# Shaping an antibody against a putative pterin-4-alpha-carbinolamine dehydratase

Our target was a putative pterin-4-alpha-carbinolamine dehydratase. The site combined a helical surface with neighbouring loops and a lysine-rich C-terminal tail.

The target sequence: MSTLTVDELVRKKCSPCEGGIPPVPADEARALLTHIEGWKLADDGTRIKRSWTAKNFMAAIDFFNKVAELAEQDGHHPDLHLEGYRNVSIELWTHAIGGLSENDFILAAKINQLPIKIKK

The starting antibody Fv: VH: QVQLQQSGAELMNPGASVKISCKSTGYPVEFQYIEWVKQRPGHGLEWMGEILAIVNERNHNEKFKGKAIFTADASSNTAYMELSSLTSEDSAVYYCARGPPGNYDYLAYWGQGTLVTVSA VL: DVLMTQTPLSLPVSLGDQASISCRSSQTLLYDDDYDDLEWYLQKPGQSPKLLIYKASNRESGVPDRVSGSGSGTDFTLKISRVEAEDLGVYYCFQTFSLPLTFGGGTKLEIK

Predicted complex (target, then binder):
């Protein structure tokens, strides 16, 4: 079973995911996440999520703007959540298949490289 | 391990242009700010500006807007700064710097510096 | 622009002395009660600057515990408890609170 490294993932570009392709199995997702710091697999295996506490509101907004630009370039869009003015979370999944695709792990690895000022 | 290797010293005529390279190893250059810093002989450090290439973001110290152009090439993992209309005021050592991968933005990694000398 | 003022400009010491370097910003570098966006760098002769301290008081990996940063808001101090030859060079404070990013003018730590 092939497991991509972070270096391999960040060098990939997301591609369109058509329906009918099987989701990434939970075991493969867990293997990938051992290399992708901070992302947790949902209990039902269909989503991955990471949370941050940003330094302040503008740090959270600045981070989201960077994530948004990245998502537009790759053509794959996460769910973005901001609560309590600085509590950030990002959820990744592929709607067309109702689960996880390689795109979700590509974007998670890329998002992990982006700068964010976090709370002490 | 991130390392930054800059291009070699340049001896330039007034009015010319020079392009300084900053090759990053270890992690992709486009996912973190690359900071450019000027140091004239016998003077302190001066922040010139920065690029976050993955999101096409550039911020300049106003003093250097129109003097310095920041670019990056993901395929060669190299950032560049081009200086135009060179004068004796541009004779200096120029550094590139970046933070570690992930959520850190402190300048933990510096290039060795590039000496530009503009002849009289 | 955030103006960063370092004092003294030159600090002559004997080996083994305690050294103290001041950095003052023209505006606060602290948001809420979190950390300050203030860093300290050392540039030894003929070398690139090296990160010593981030967030005003956190030592970078490999920096000896005799080097410490303190202060908050607008007033910051770098202290070296016992100066060694490897501590000689020019110290710069640096703010990342707002654009443009700005260095202090530098403090040269040198032997008497």

Every structure and binding outcome here was computed, and none was measured. Antibody residues carry the label VH or VL, and numbering is sequential along each chain. Each variant was compared with the parent sequence, meaning the best design up to that point.

## 1. VL Tyr35Phe

VL Tyr35 lay against target Lys55, Ile118 and Lys120. Its backbone hydrogen-bonded to target Lys55, and its hydroxyl to the backbone of target Ile118. In the model, phenylalanine seemed strongly unfavorable to binding. The variant could not be placed reliably on the target, so we could only suspect that the hydroxyl helped secure the tail in this parent.

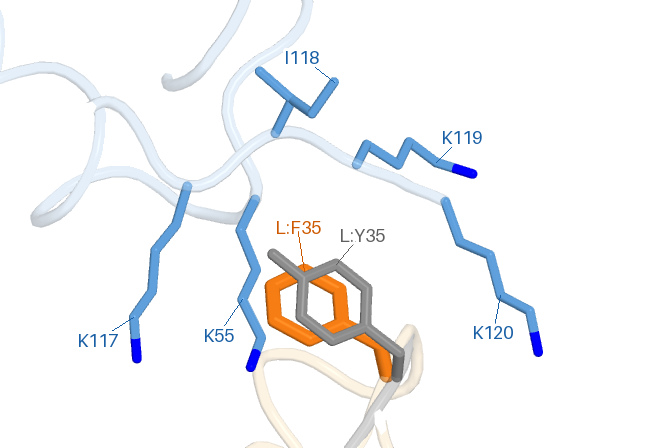
VL Tyr35Phe is laid onto the earlier pose, with the old side chain gray, the new one orange, and target Lys55 and Lys117 through Lys120 blue. The close-ups each come from a single predicted structure, whose polar contacts are dashed; the text goes by what most predictions agree on, which may be fewer bonds.

## 2. VH Asn103Met

VH Asn103 rested on target Ile116. The predicted effect of methionine on binding was essentially null. It only grazed target Pro115, while VH Tyr104 gained packing there, perhaps as compensation. The parent sequence stayed.

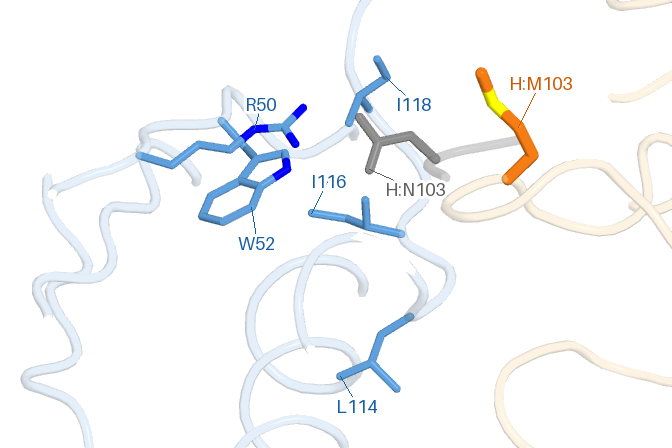
VH Asn103Met is shown with target Arg50, Trp52, Leu114, Ile116 and Ile118.

## 3. VH Tyr33Pro + VH Asn103Ser

VH Tyr33 hydrogen-bonded to target Lys66 and packed against it and Pro115, while VH Asn103 touched target Ile116. With both mutated, modelled engagement waned. Proline kept only the target Pro115 contact, and serine scarcely reached that residue. Losing the hold on target Lys66 was a plausible cause, though neither mutation was tested alone.

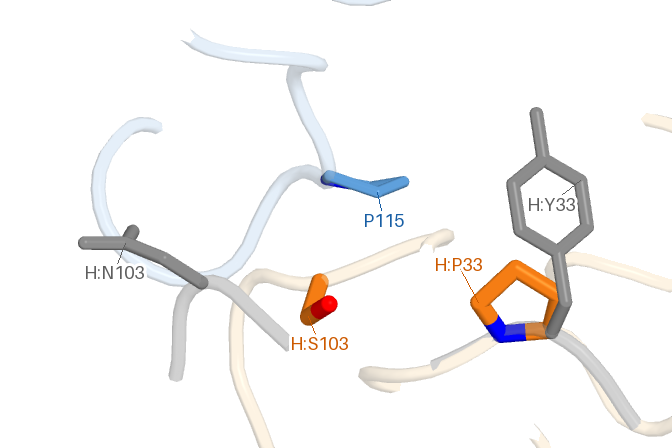
VH Tyr33Pro + VH Asn103Ser appears near target Pro115, with the old binder laid onto the new pose.

## 4. VH Tyr27His + VH Pro28Arg

VH Tyr27 brushed target Gln113, and VH Pro28 had no lasting contact. Predicted binding by the double variant surpassed that of the parent sequence, and both mutations were carried forward.

VH His27 made no stable contact, but VH Arg28 lay against target Val10, despite the nearby positive charge of target Arg11. VH Gly102 also gained a main-chain hydrogen bond with target Gln113. These additions may have outweighed the repulsion, but we could not credit either mutation separately.

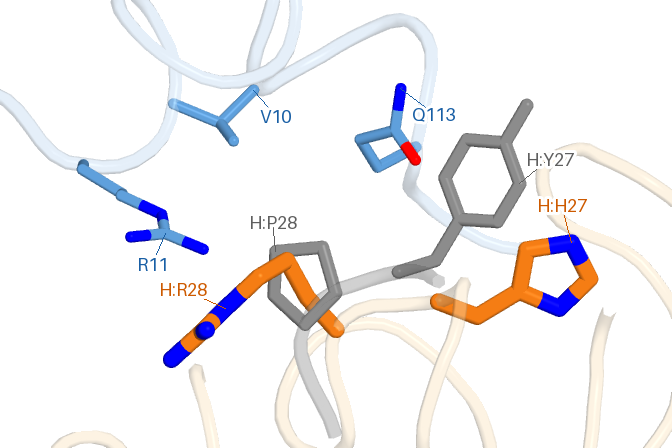
VH Tyr27His + VH Pro28Arg is shown with target Val10, Arg11 and Gln113.

## 5. VL Tyr35Phe

In the new parent, VL Tyr35 retained both hydrogen bonds and touched target Lys55, Lys119 and Lys120. Placed here, phenylalanine seemed unfavorable to predicted binding. It kept only the packing on target Lys55, which VL Tyr31 now shared. The tail apparently still relied on the hydroxyl.

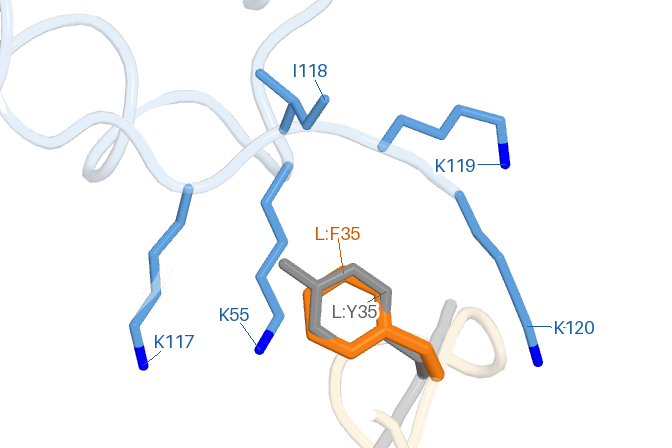
VL Tyr35Phe is shown with target Lys55 and Lys117 through Lys120.

## 6. VH Pro101Asn + VL Asp37Asn

VH Pro101 sat against target Gln113, and VL Asp37 formed salt bridges with target Lys55 and Lys117. The computed effect of the paired mutations was unfavorable.

Neither asparagine held a contact. VH Tyr33 lost its packing and VH Gly102 its hydrogen bond, although VL Tyr31 gained contacts. Removing a charge between lysines and loosening a proline-stiffened loop could each have contributed.

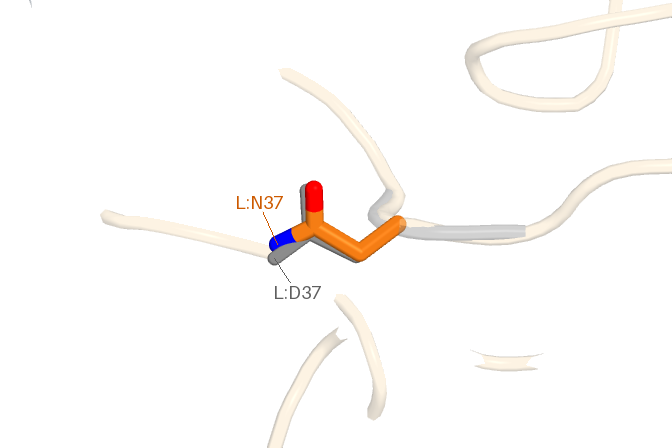
VL Asp37Asn appears with the old binder laid onto the new pose and no target residue near enough to draw.

## 7. VH Asp105Glu

VH Asp105 packed against target Lys117 and formed a salt bridge with it. With glutamate, predicted engagement persisted about unchanged. The longer side chain kept the packing without the bridge, suggesting that this ion pair contributed little. Aspartate stayed.

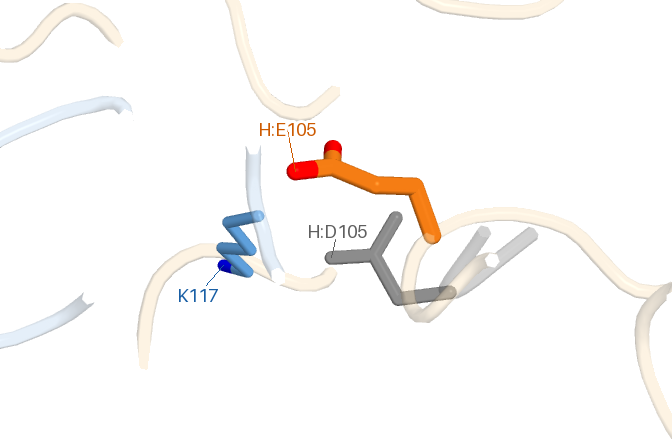
VH Asp105Glu is shown beside target Lys117.

## 8. VH Tyr104Ala

VH Tyr104 made only glancing contact with target Ile116. Computed binding by the alanine variant surpassed that of the parent sequence, and the mutation was kept.

Alanine nestled against target Pro115, Ile116 and Lys117, with a backbone-to-backbone hydrogen bond to Ile116, although VL Asp34 let go of target Lys119 and Lys120. Removing the bulky ring probably let the main chains approach each other.

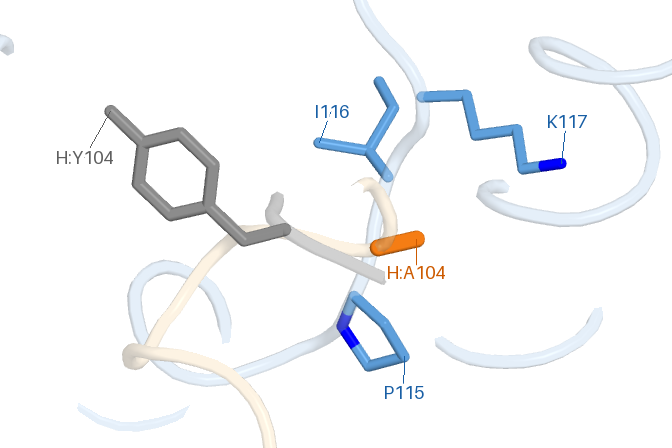
VH Tyr104Ala is shown with target Pro115, Ile116 and Lys117.

## 9. VL Tyr35Phe

VL Tyr35 still bonded to target Lys55 and Ile118 and lay along the tail's terminal lysines. In this parent, phenylalanine seemed inconsequential for modelled binding, and it was not adopted.

It kept its contacts with target Lys55, while the antibody's own VL Lys55 took up a hydrogen bond to the target Ile118 backbone. That replacement, together with the grip of VH Ala104, may have made the hydroxyl dispensable.

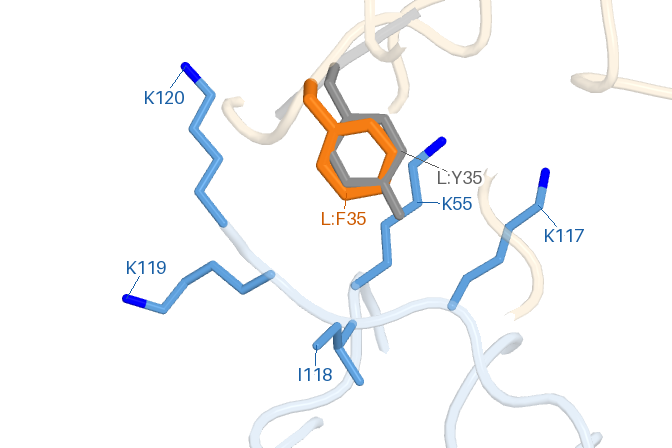
VL Tyr35Phe appears beside target Lys55 and Lys117 through Lys120.

## 10. VL Tyr35Asp

The same tyrosine, spanning target Lys55 and the tail, became aspartate. The predicted effect was roughly null, and tyrosine stayed. The backbone bond to target Lys55 survived, and VL Lys55 again reached target Ile118. Apparently even the ring was optional in this parent.

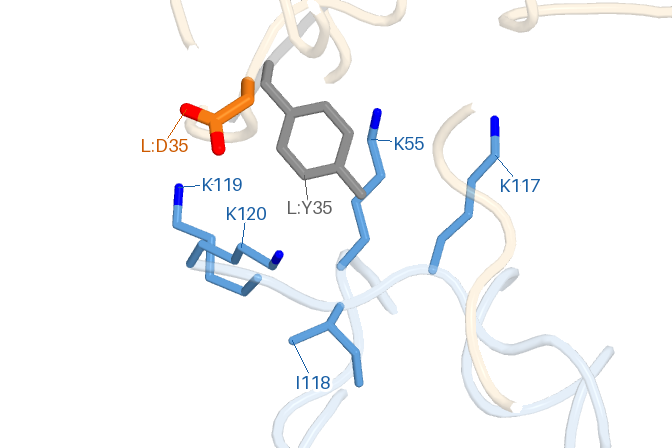
VL Tyr35Asp is shown with target Lys55 and Lys117 through Lys120.

## 11. VH Ile54Ala

VH Ile54 leaned on target Leu70, and its backbone hydrogen-bonded to target Gln73. With alanine, modelled engagement intensified, and the mutation joined the parent sequence. The hydrogen bond remained, the packing disappeared and nothing new formed, so the contacts did not explain the gain.

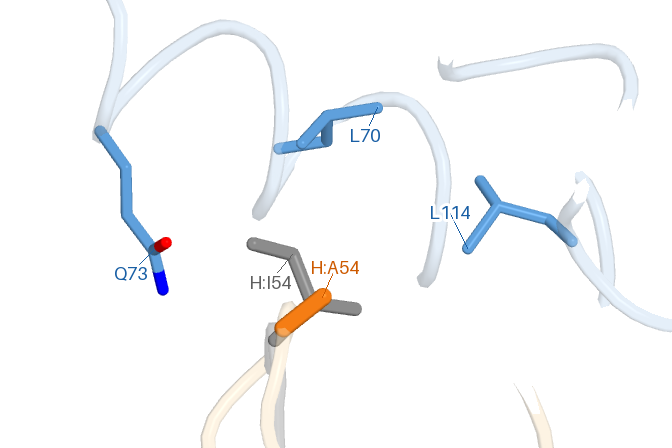
VH Ile54Ala is shown with target Leu70, Gln73 and Leu114.

## 12. VH Gln32Tyr

VH Gln32 just skimmed target Pro115. Predicted binding by the tyrosine variant trailed far behind that of the parent sequence.

Tyrosine found no steady partner. VH Arg28 lost target Val10, and VH Pro101 and VH Gly102 lost target Gln113, although VL Asp34 regained the tail. The ring may have displaced the neighbouring VH loops.

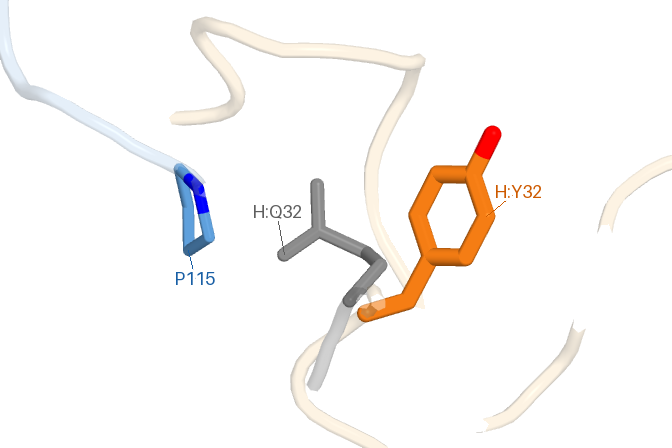
VH Gln32Tyr is shown near target Pro115.

## 13. VH Phe31Trp

VH Phe31 sat among target Val10, Lys110 and Gln113. Tryptophan seemed unfavorable to computed binding. It additionally reached target Leu70 and Leu114, and VL Asp34 regained the tail, but VH Arg28, VH Pro101 and VH Gly102 lost their holds on target Val10 and Gln113. The larger ring probably gained contact at its neighbours' expense.

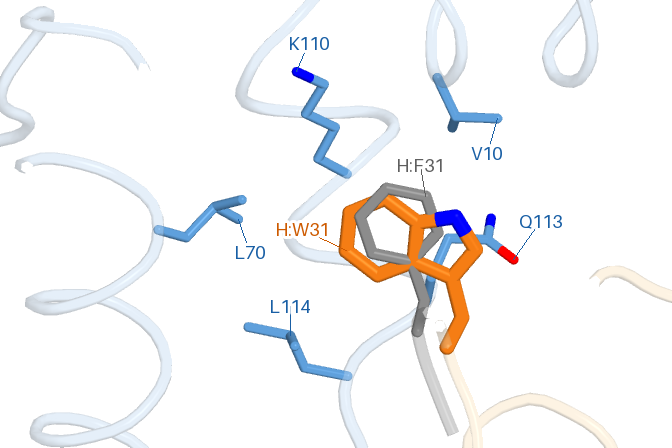
VH Phe31Trp is shown with target Val10, Leu70, Lys110, Gln113 and Leu114.

## 14. VL Asp34Tyr

VL Asp34 rested against target Lys55. The modelled effect of tyrosine was about null, leaving the parent sequence in place. Tyrosine hydrogen-bonded to target Arg86 and packed against it and Lys119, while VH Gln32 settled onto target Pro115. This looked like an even exchange of contacts.

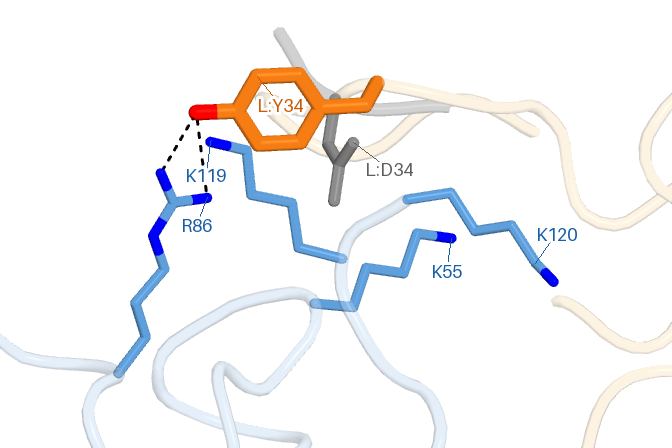
VL Asp34Tyr is shown with target Lys55, Arg86, Lys119 and Lys120.

## What the predictions favored

The best design carried VH Tyr27His + VH Pro28Arg + VH Ile54Ala + VH Tyr104Ala. It was predicted to bind far better than the start, with a confidently modelled interface.

Its sequence: VH: QVQLQQSGAELMNPGASVKISCKSTGHRVEFQYIEWVKQRPGHGLEWMGEILAAVNERNHNEKFKGKAIFTADASSNTAYMELSSLTSEDSAVYYCARGPPGNADYLAYWGQGTLVTVSA VL: DVLMTQTPLSLPVSLGDQASISCRSSQTLLYDDDYDDLEWYLQKPGQSPKLLIYKASNRESGVPDRVSGSGSGTDFTLKISRVEAEDLGVYYCFQTFSLPLTFGGGTKLEIK

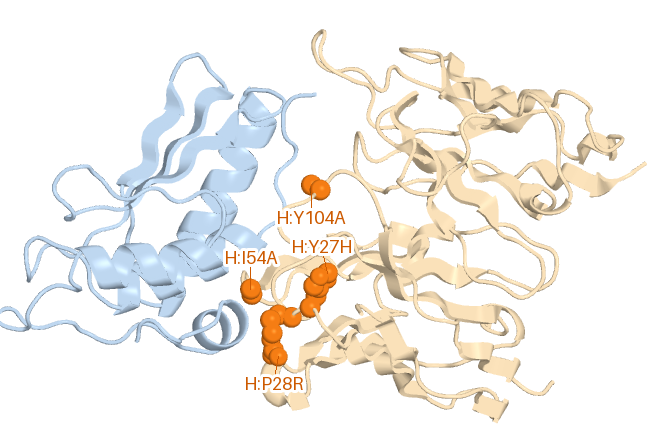
The final complex is shown with the target pale blue, the binder pale orange, and side chains that differ from the start as orange spheres.

So what did this target want? The favored design met its lysines with acids: VH Glu57 at target Lys66, and VL Asp37 at target Lys55 and Lys117. VH Tyr33 and VH Leu52 covered target Lys66 and Pro115, while VH Phe31 and VH Arg28 covered target Val10.

The predictions also favored small side chains at VH 54 and VH 104, with VH Pro101 and VH Gly102 held against target Gln113. Tyrosine at VL 35 was preferred until VH Ala104 was present, after which phenylalanine and aspartate were tolerated.

They argued against extra bulk at VH 31 and VH 32, and against the paired mutations that removed VH Tyr33 or VH Pro101 and VL Asp37. On this surface, a close backbone approach appeared to count for more than a larger side chain.